The target is a DUF4926 domain-containing protein from Cyanobacteriota.

Target sequence: MTQVSLFQWVELKHDVPNTPVKAGYQGVVLDYLNPTKTQKEPGYILEVFQDGETLDVVSVPISWVKPLSQIWGSTESASKQTA

Starting nanobody, numbered sequentially along the chain: QVQLQESGGGLVQPGGSLRLSCTASESLRPIHPMGWYRQISGKERELVARISRTGRYTDYSDSVKGRFTITRDNTKNTVYLQMNSLKRGDTAVYYCNAQVLRGREVIDIWGQGTQVTVSS

Here is the predicted structure of the unmutated complex.
């Protein structure tokens, strides 16, 4: 599984039960959740958006997200390049 | 188009404090996350602090943890960076950042930058 960074944009691979969040919806990773005795897969807290609004804040297993592509990176080297 | 306006930079002695402000020109809901980056002369732009839309979740670089605090006031579309115990190594141009999602693409929006100089 590719692990994503905090504050990275991701897309859901699955519908999130008991929430309005569906596969294909997009959000931002806000936190990492360590496994517990009752929840063995690590998780992410996501803020999920729809139509410019926060739709929900959900917890999902890390395997349920994939990173979004970027055109303009918040790249570590977004710096002195002259072009 | 969203624009970011920074203020609060300046000259300060080591150990001093400054508070930076960054105001977005409109309250676009997809403006999230917001944060501060800095560019130290001769180096690449680096993360300082980021904050979630609600203000509940924050992320700090190790170099500023415990000295800098990011907060936001969504009624004013403004993000703040309180910088305490400033060191000469904090001298940089500080940039406000916000991200918007267009389709499946993340677009960074940057302010013009504000100079912070820590010097005796």
């Amino acid at each position: 599984m590719t692990q994503v960074s905090l504050f990275q944009w991701v897309e859901l691979k699955h519908d999130v039960p008991n929430t309005p969040v569906k596969a294909g919806y997009q959000g931002v990773v806000l936190d990492y959740l360590n496994p517990t005795k009752t929840q063995k897969e690590p998780g992410y807290i996501l803020e999920v958006f729809q139509d410019g609004e926060t739709l929900d804040v959900v917890s999902v297993p890390i395997s349920w997200v994939k990173p979004l592509s970027q055109i303009w990176g918040s790249t570590e080297s977004a710096s002195k390049q002259t072009a | 188009q969203v624009q970011l306006q920074e203020s609060g930079g300046g000259l300060v002695q080591p150990g001093g404090s400054l508070r930076l402000s960054c105001t977005a020109s409109e309250s676009l809901r997809p403006i999230h996350p917001m944060g501060w980056y800095r560019q130290i002369s001769g180096k690449e732009r680096e993360l300082v602090a980021r904050i979630s839309r609600t203000g509940r979740y924050t992320d700090y670089s190790d170099s500023v943890k415990g000295r800098f605090t990011i907060t936001r006031d969504n009624t004013k579309n403004t993000v703040y960076l309180q910088m305490n115990s400033l060191k000469r190594g904090d001298t940089a141009v500080y940039y406000c950042n916000a991200q918007v999602l267009r389709g499946r693409e993340v677009i960074d929006i940057w302010g013009q930058g504000t100079q912070v100089t820590v010097s005796s």

All structures and binding outcomes described here come from computation rather than measurement.

The first variant, D108E in CDR3, scores level with the starting design. Asp108 rests against target Ser74. With the longer Glu the pose shifts, and the residue packs on target Ile71 and makes backbone hydrogen bonds with Trp72 and Ser74. Binder Val106 also picks up Ile71 and Trp72, while Glu105 loses Ile71. The rearrangement brings no net gain, so the starting sequence remains the working design.

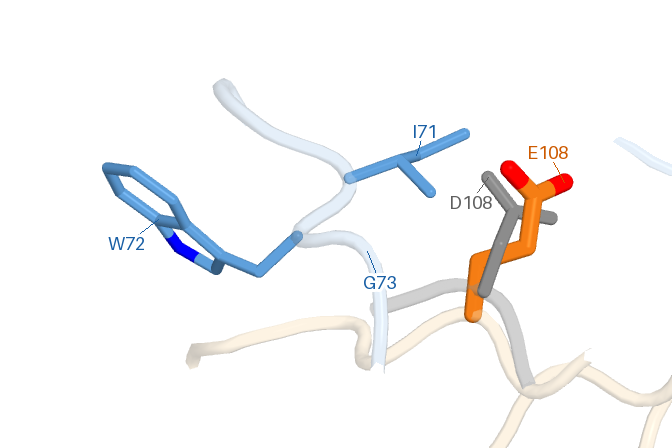
D108E near target Ile71, Trp72 and Gly73, with the old binder laid onto the new pose, the old side chain in gray, the new one in orange and target residues in blue. Here and below, any dashes link polar atoms that lie close in one sampled model; some don't hold up in repeat predictions, and the text doesn't count them.

Y57F, in CDR2, is computed to be neutral and is not kept. Phe packs against target Leu30 and Asp31 just as Tyr does, which suggests that the ring makes the contact and the hydroxyl adds little.

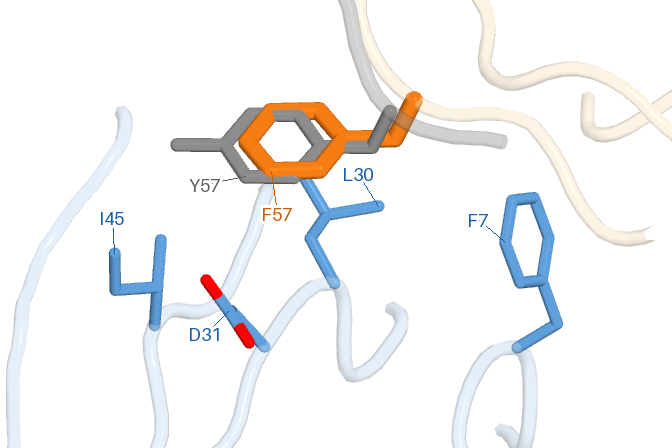
Y57F with target Phe7, Leu30, Asp31 and Ile45.

R50Y, also in CDR2, scores far below the working design and is discarded. Arg50 hydrogen bonds to the backbone of target Leu6 and lies against Phe7. With Tyr, no reliable pose is predicted, so its contacts cannot be described. A rigid ring is plausibly a poor substitute for a long, flexible side chain that packs along its length and donates a hydrogen bond at its tip.

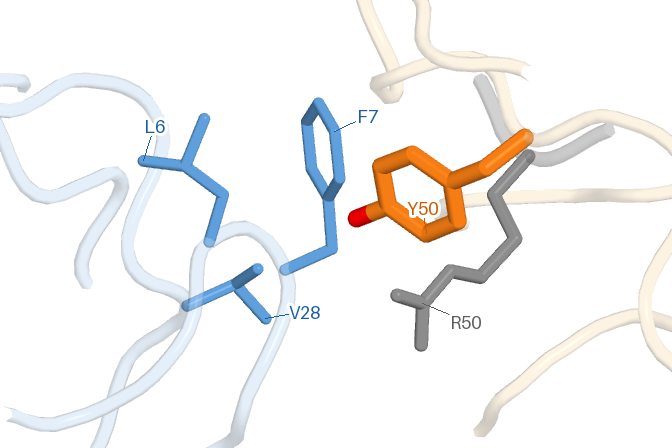
R50Y with target Leu6, Phe7 and Val28.

The neighboring edit I51L leaves the prediction about the same and is not adopted. Both isomers only graze target Phe7, and although binder Ser52 loses its packing on that ring, the loss carries no evident cost.

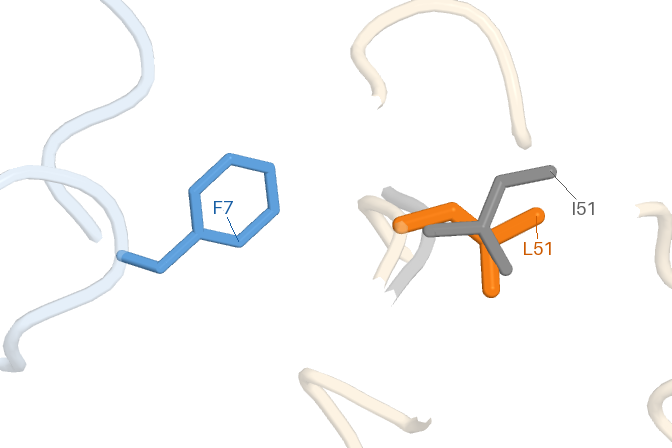
I51L with target Phe7.

P33I, in CDR1, is computed to be favorable and enters the working design. Pro33 sits on a hydrophobic patch formed by target Phe7, Trp9 and Val28. In the shifted pose, Ile packs on Phe7 and Val28, and binder His32 gains contact with Trp9. The larger, branched side chain may fit this patch better, and replacing proline may also let the backbone settle differently.

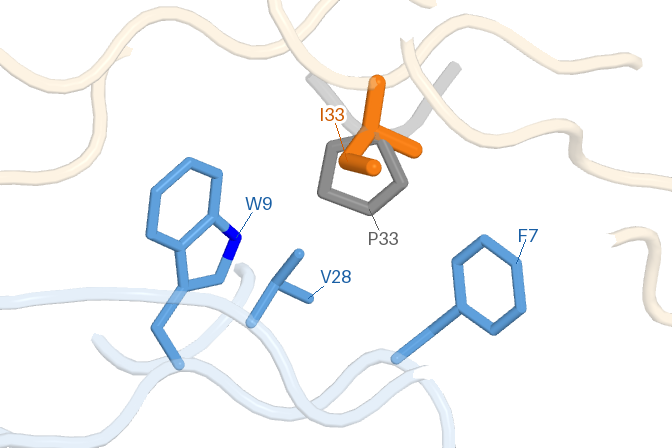
P33I with target Phe7, Trp9 and Val28.

The CDR3 variant L101N scores below the working design, so Leu stays. Leu101 packs against target Trp9 and Gln26, whereas Asn keeps Trp9 and hydrogen bonds to Gln26. The pose moves, with binder Gly103 also bonding to Gln26, Val106 packing on target Leu68 and Gln70, and Tyr57 leaving target Asp31. The new hydrogen bonds apparently do not compensate for having a polar amide in place of a hydrocarbon beside the tryptophan.

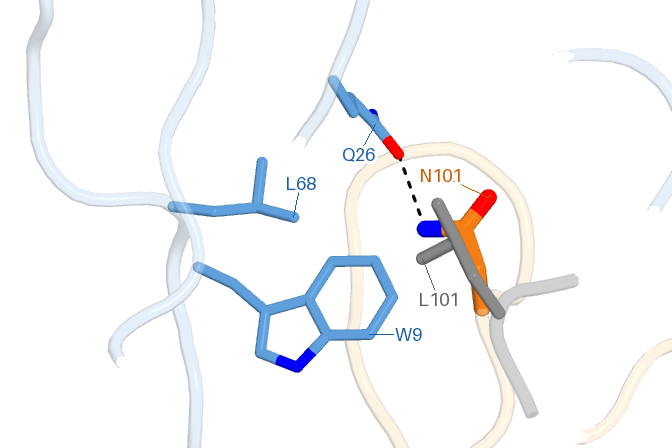
L101N with target Trp9, Gln26 and Leu68.

R104S, further along CDR3, is computed to make little difference and is set aside. Arg104 forms a salt bridge with target Glu11, while Ser merely brushes Gln26. The ion pair therefore seems to contribute little, as is common when water can solvate both charges.

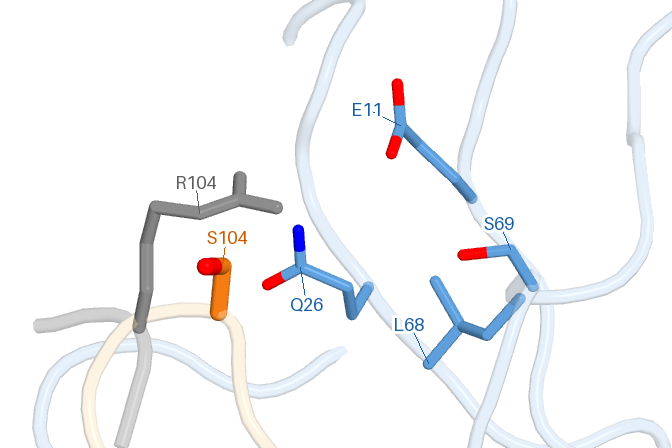
R104S with target Glu11, Gln26, Leu68 and Ser69.

S52N, in CDR2, scores above the working design and is carried forward alongside P33I. Ser52 makes only glancing contact with target Phe7, Leu30 and Glu47. Asn packs on Phe7 and Leu30 and hydrogen bonds to Glu47. Elsewhere, binder Gln99 gains packing on target Trp9, and Tyr57 loses Asp31. The amide appears to suit this mixed site, being long enough to meet the hydrophobic residues and able to donate a hydrogen bond to the carboxylate.

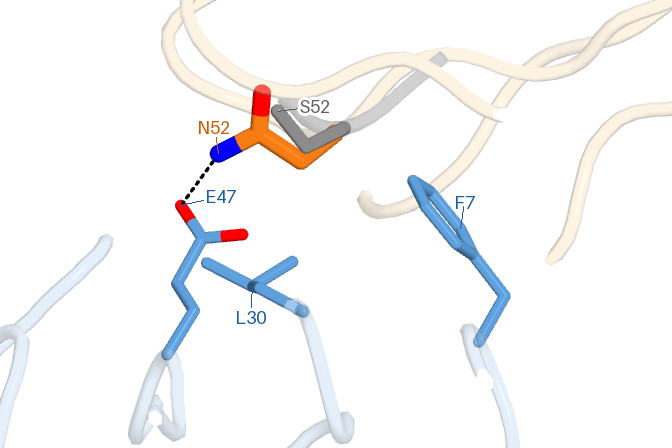
S52N with target Phe7, Leu30 and Glu47.

V100R, in CDR3, is computed to be unfavorable and is dropped. Neither Val nor Arg holds a steady contact with the target, but the pose changes. Binder Arg29 forms a salt bridge with target Glu53, and binder Arg53 meets target Glu53 and Thr54. Meanwhile, binder Pro30, Arg53 and Glu105 lose their packing on target Gly52, Phe49 and Trp72, respectively. The cost is probably indirect, perhaps arising from the shape of the loop.

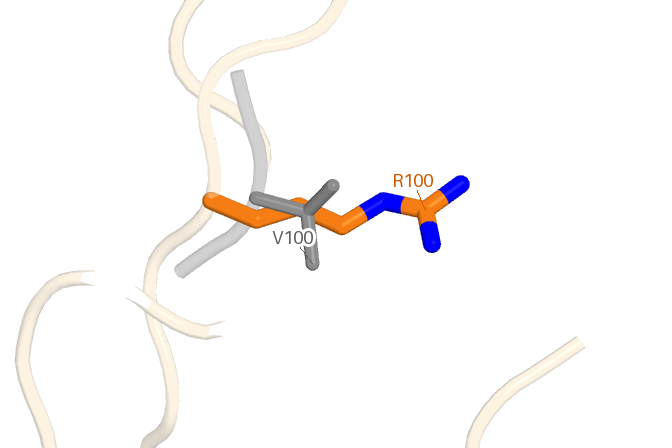
V100R, with no target residue close enough to be drawn.

L101N, now made in the presence of Asn52, again scores below the working design and is not retained. As before, Asn packs on target Trp9 and replaces the packing on Gln26 with a hydrogen bond. Binder Arg53 moves from target Phe49 to Glu53, Glu105 loses Trp72, and Ile33 loses a contact with Trp9 that it has in the current working design. The same result in both backgrounds supports a preference for a hydrophobic side chain at position 101.

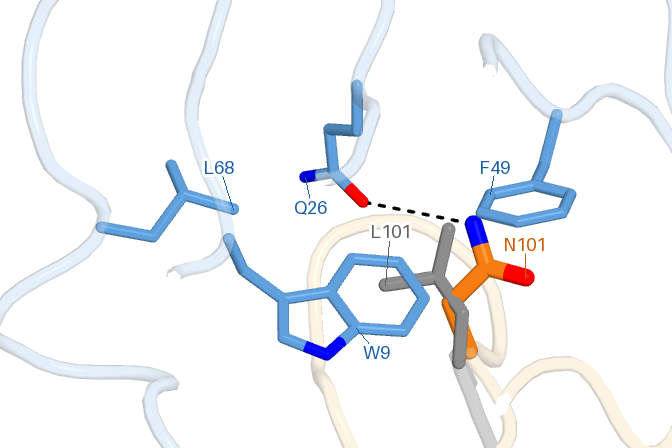
L101N with target Trp9, Gln26, Phe49 and Leu68.

The CDR1 edit R29L is computed to be favorable and joins P33I and S52N in the working design. Neither Arg29 nor Leu29 touches the target consistently, so the contacts do not explain the gain. An effect on the conformation of CDR1 is one possibility.

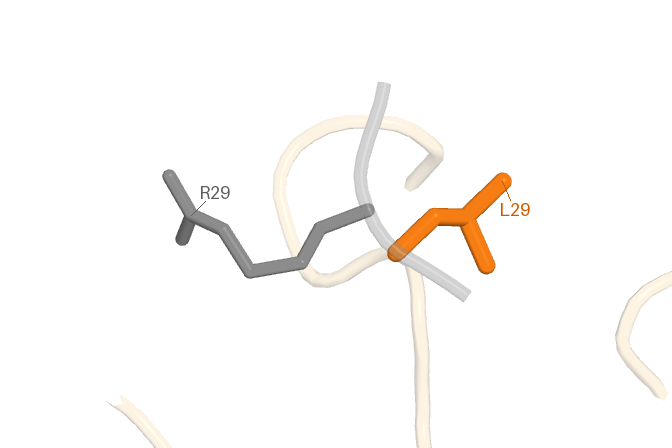
R29L, with no target residue near enough to be shown.

Repeated with Leu29 in place, V100R scores below the working design, and Val is kept. Position 100 still has no stable target contact, and this time no contacts change elsewhere. The earlier rearrangement thus cannot be the whole explanation, and Val may instead help to support CDR3 itself.

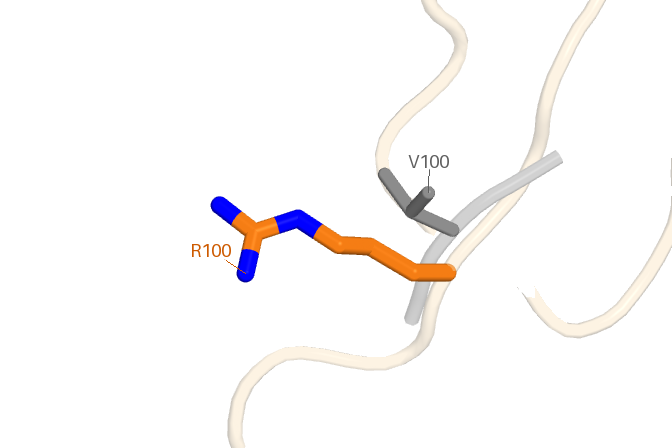
V100R, with no target residue within drawing range.

I107V, in CDR3, scores about even with the working design and is left out. Ile107 has no persistent target contact, and Val only skims target Trp72. At this peripheral position, one methyl group seems to matter little.

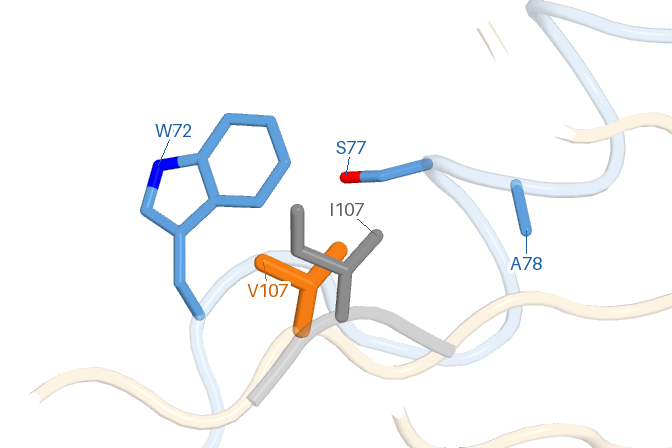
I107V with target Trp72, Ser77 and Ala78.

N52M is computed to be strongly unfavorable, so Asn remains. Asn52 packs on target Phe7, Leu30 and Glu47 and hydrogen bonds to Glu47. Met keeps Phe7 and Leu30 and reaches Val28, but cannot supply that bond. As the pose shifts, binder Arg53 loses its backbone hydrogen bond to Glu47 and its packing on Phe49, and binder Thr54 parts from target Thr54. Binder Tyr57 and Arg104 gain packing on target Phe7 and Gln26, respectively. Taken with Ser and Asn, the result suggests that this site rewards a moderately sized hydrogen bond donor more than hydrophobic bulk.

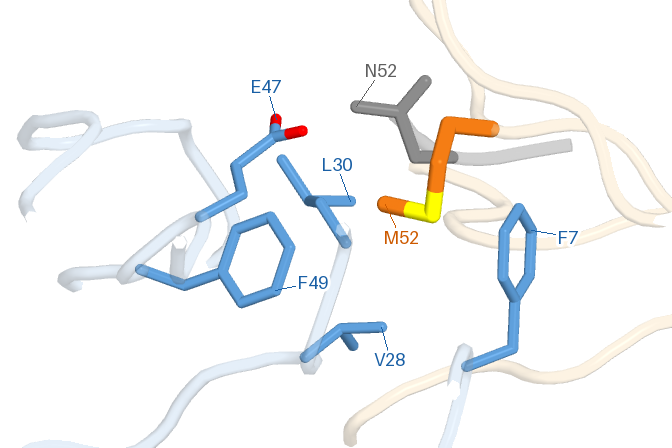
N52M with target Phe7, Val28, Leu30, Glu47 and Phe49.

V106L, in CDR3, scores far below the working design and is rejected. Val and Leu both pack on target Trp9, and the losses appear in CDR2: the backbone bond from binder Arg53 to target Glu47, and the contact between the Thr54 residues of the two chains. The longer side chain may alter how the nanobody seats, although the local contacts do not account for so large a drop.

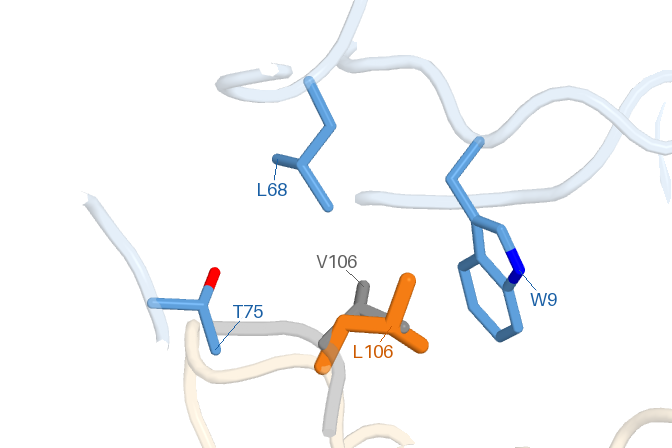
V106L with target Trp9, Leu68 and Thr75.

P30S, in CDR1, is computed to be roughly neutral and is not carried forward. Pro30 rests on target Gly52, whereas Ser has no steady partner. In the altered pose, binder His32 hydrogen bonds to the Gly52 backbone, and binder Arg53 packs on target Glu53 and bonds to target Thr54. Binder Asn52 loses its packing on target Glu47, Arg53 loses its backbone bond to that residue, and the two Thr54 residues separate. These gains and losses seem to cancel.

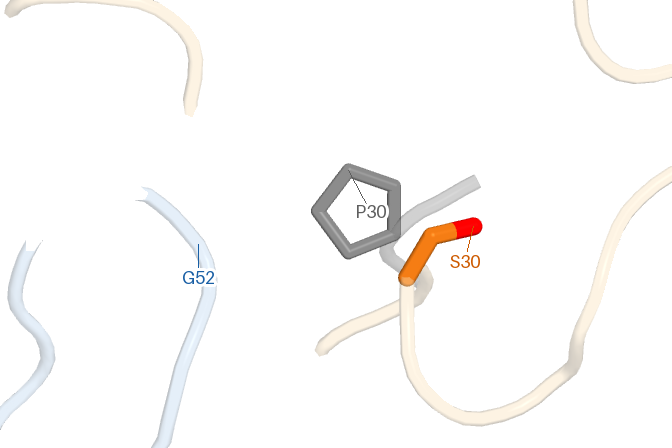
P30S with target Gly52.

The reversion I33P scores far below the working design, so Ile is retained. Both residues pack on target Phe7, Trp9 and Val28, so the identity of the partners does not explain the difference. The outcome agrees with that of P33I and points to closeness of fit or backbone geometry as the likely cause.

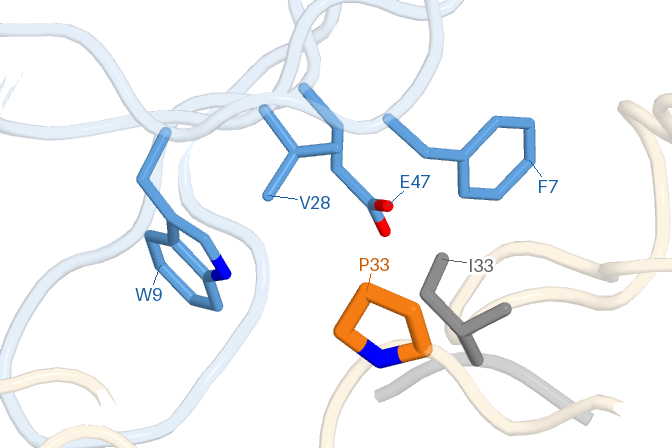
I33P with target Phe7, Trp9, Val28 and Glu47.

The best design overall is R29L/P33I/S52N. It scores far above the starting nanobody, and its interface is predicted with moderate confidence.

Final sequence: QVQLQESGGGLVQPGGSLRLSCTASESLLPIHIMGWYRQISGKERELVARINRTGRYTDYSDSVKGRFTITRDNTKNTVYLQMNSLKRGDTAVYYCNAQVLRGREVIDIWGQGTQVTVSS

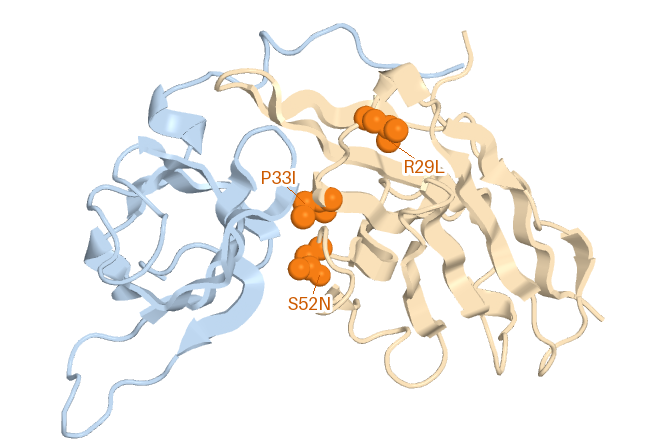
The whole final complex, with the target in pale blue, the binder in pale orange and the side chains that differ from the start as orange spheres.

The predictions favor a binder that covers the hydrophobic strand surface of target Phe7, Trp9, Val28 and Leu30 with well-fitting side chains. Branched aliphatic residues serve here: Ile at binder position 33, Leu at 101 and the compact Val at 106, with either Tyr or Phe at 57. Beside this surface, the favored polar partners are Asn52, donating a hydrogen bond to target Glu47, and Arg50, bonding to the backbone of target Leu6. Binder His32, Arg53, Asp59 and Gln99 also contribute contacts, but their preferences are untested. Away from direct contact, Leu is preferred to Arg at 29, and Val to Arg at 100.

The predictions weigh most heavily against Pro at 33, Tyr at 50, Met at 52 and Leu at 106, and also against Asn at 101. Positions 30, 51, 104, 107 and 108 tolerate the substitutions tried, even at the cost of the salt bridge to target Glu11. On this target, added bulk or an extra hydrogen bond does not by itself improve predicted binding; the favored design pairs close hydrophobic packing around Phe7 and Trp9 with polar groups placed to meet Glu47 and the Leu6 backbone.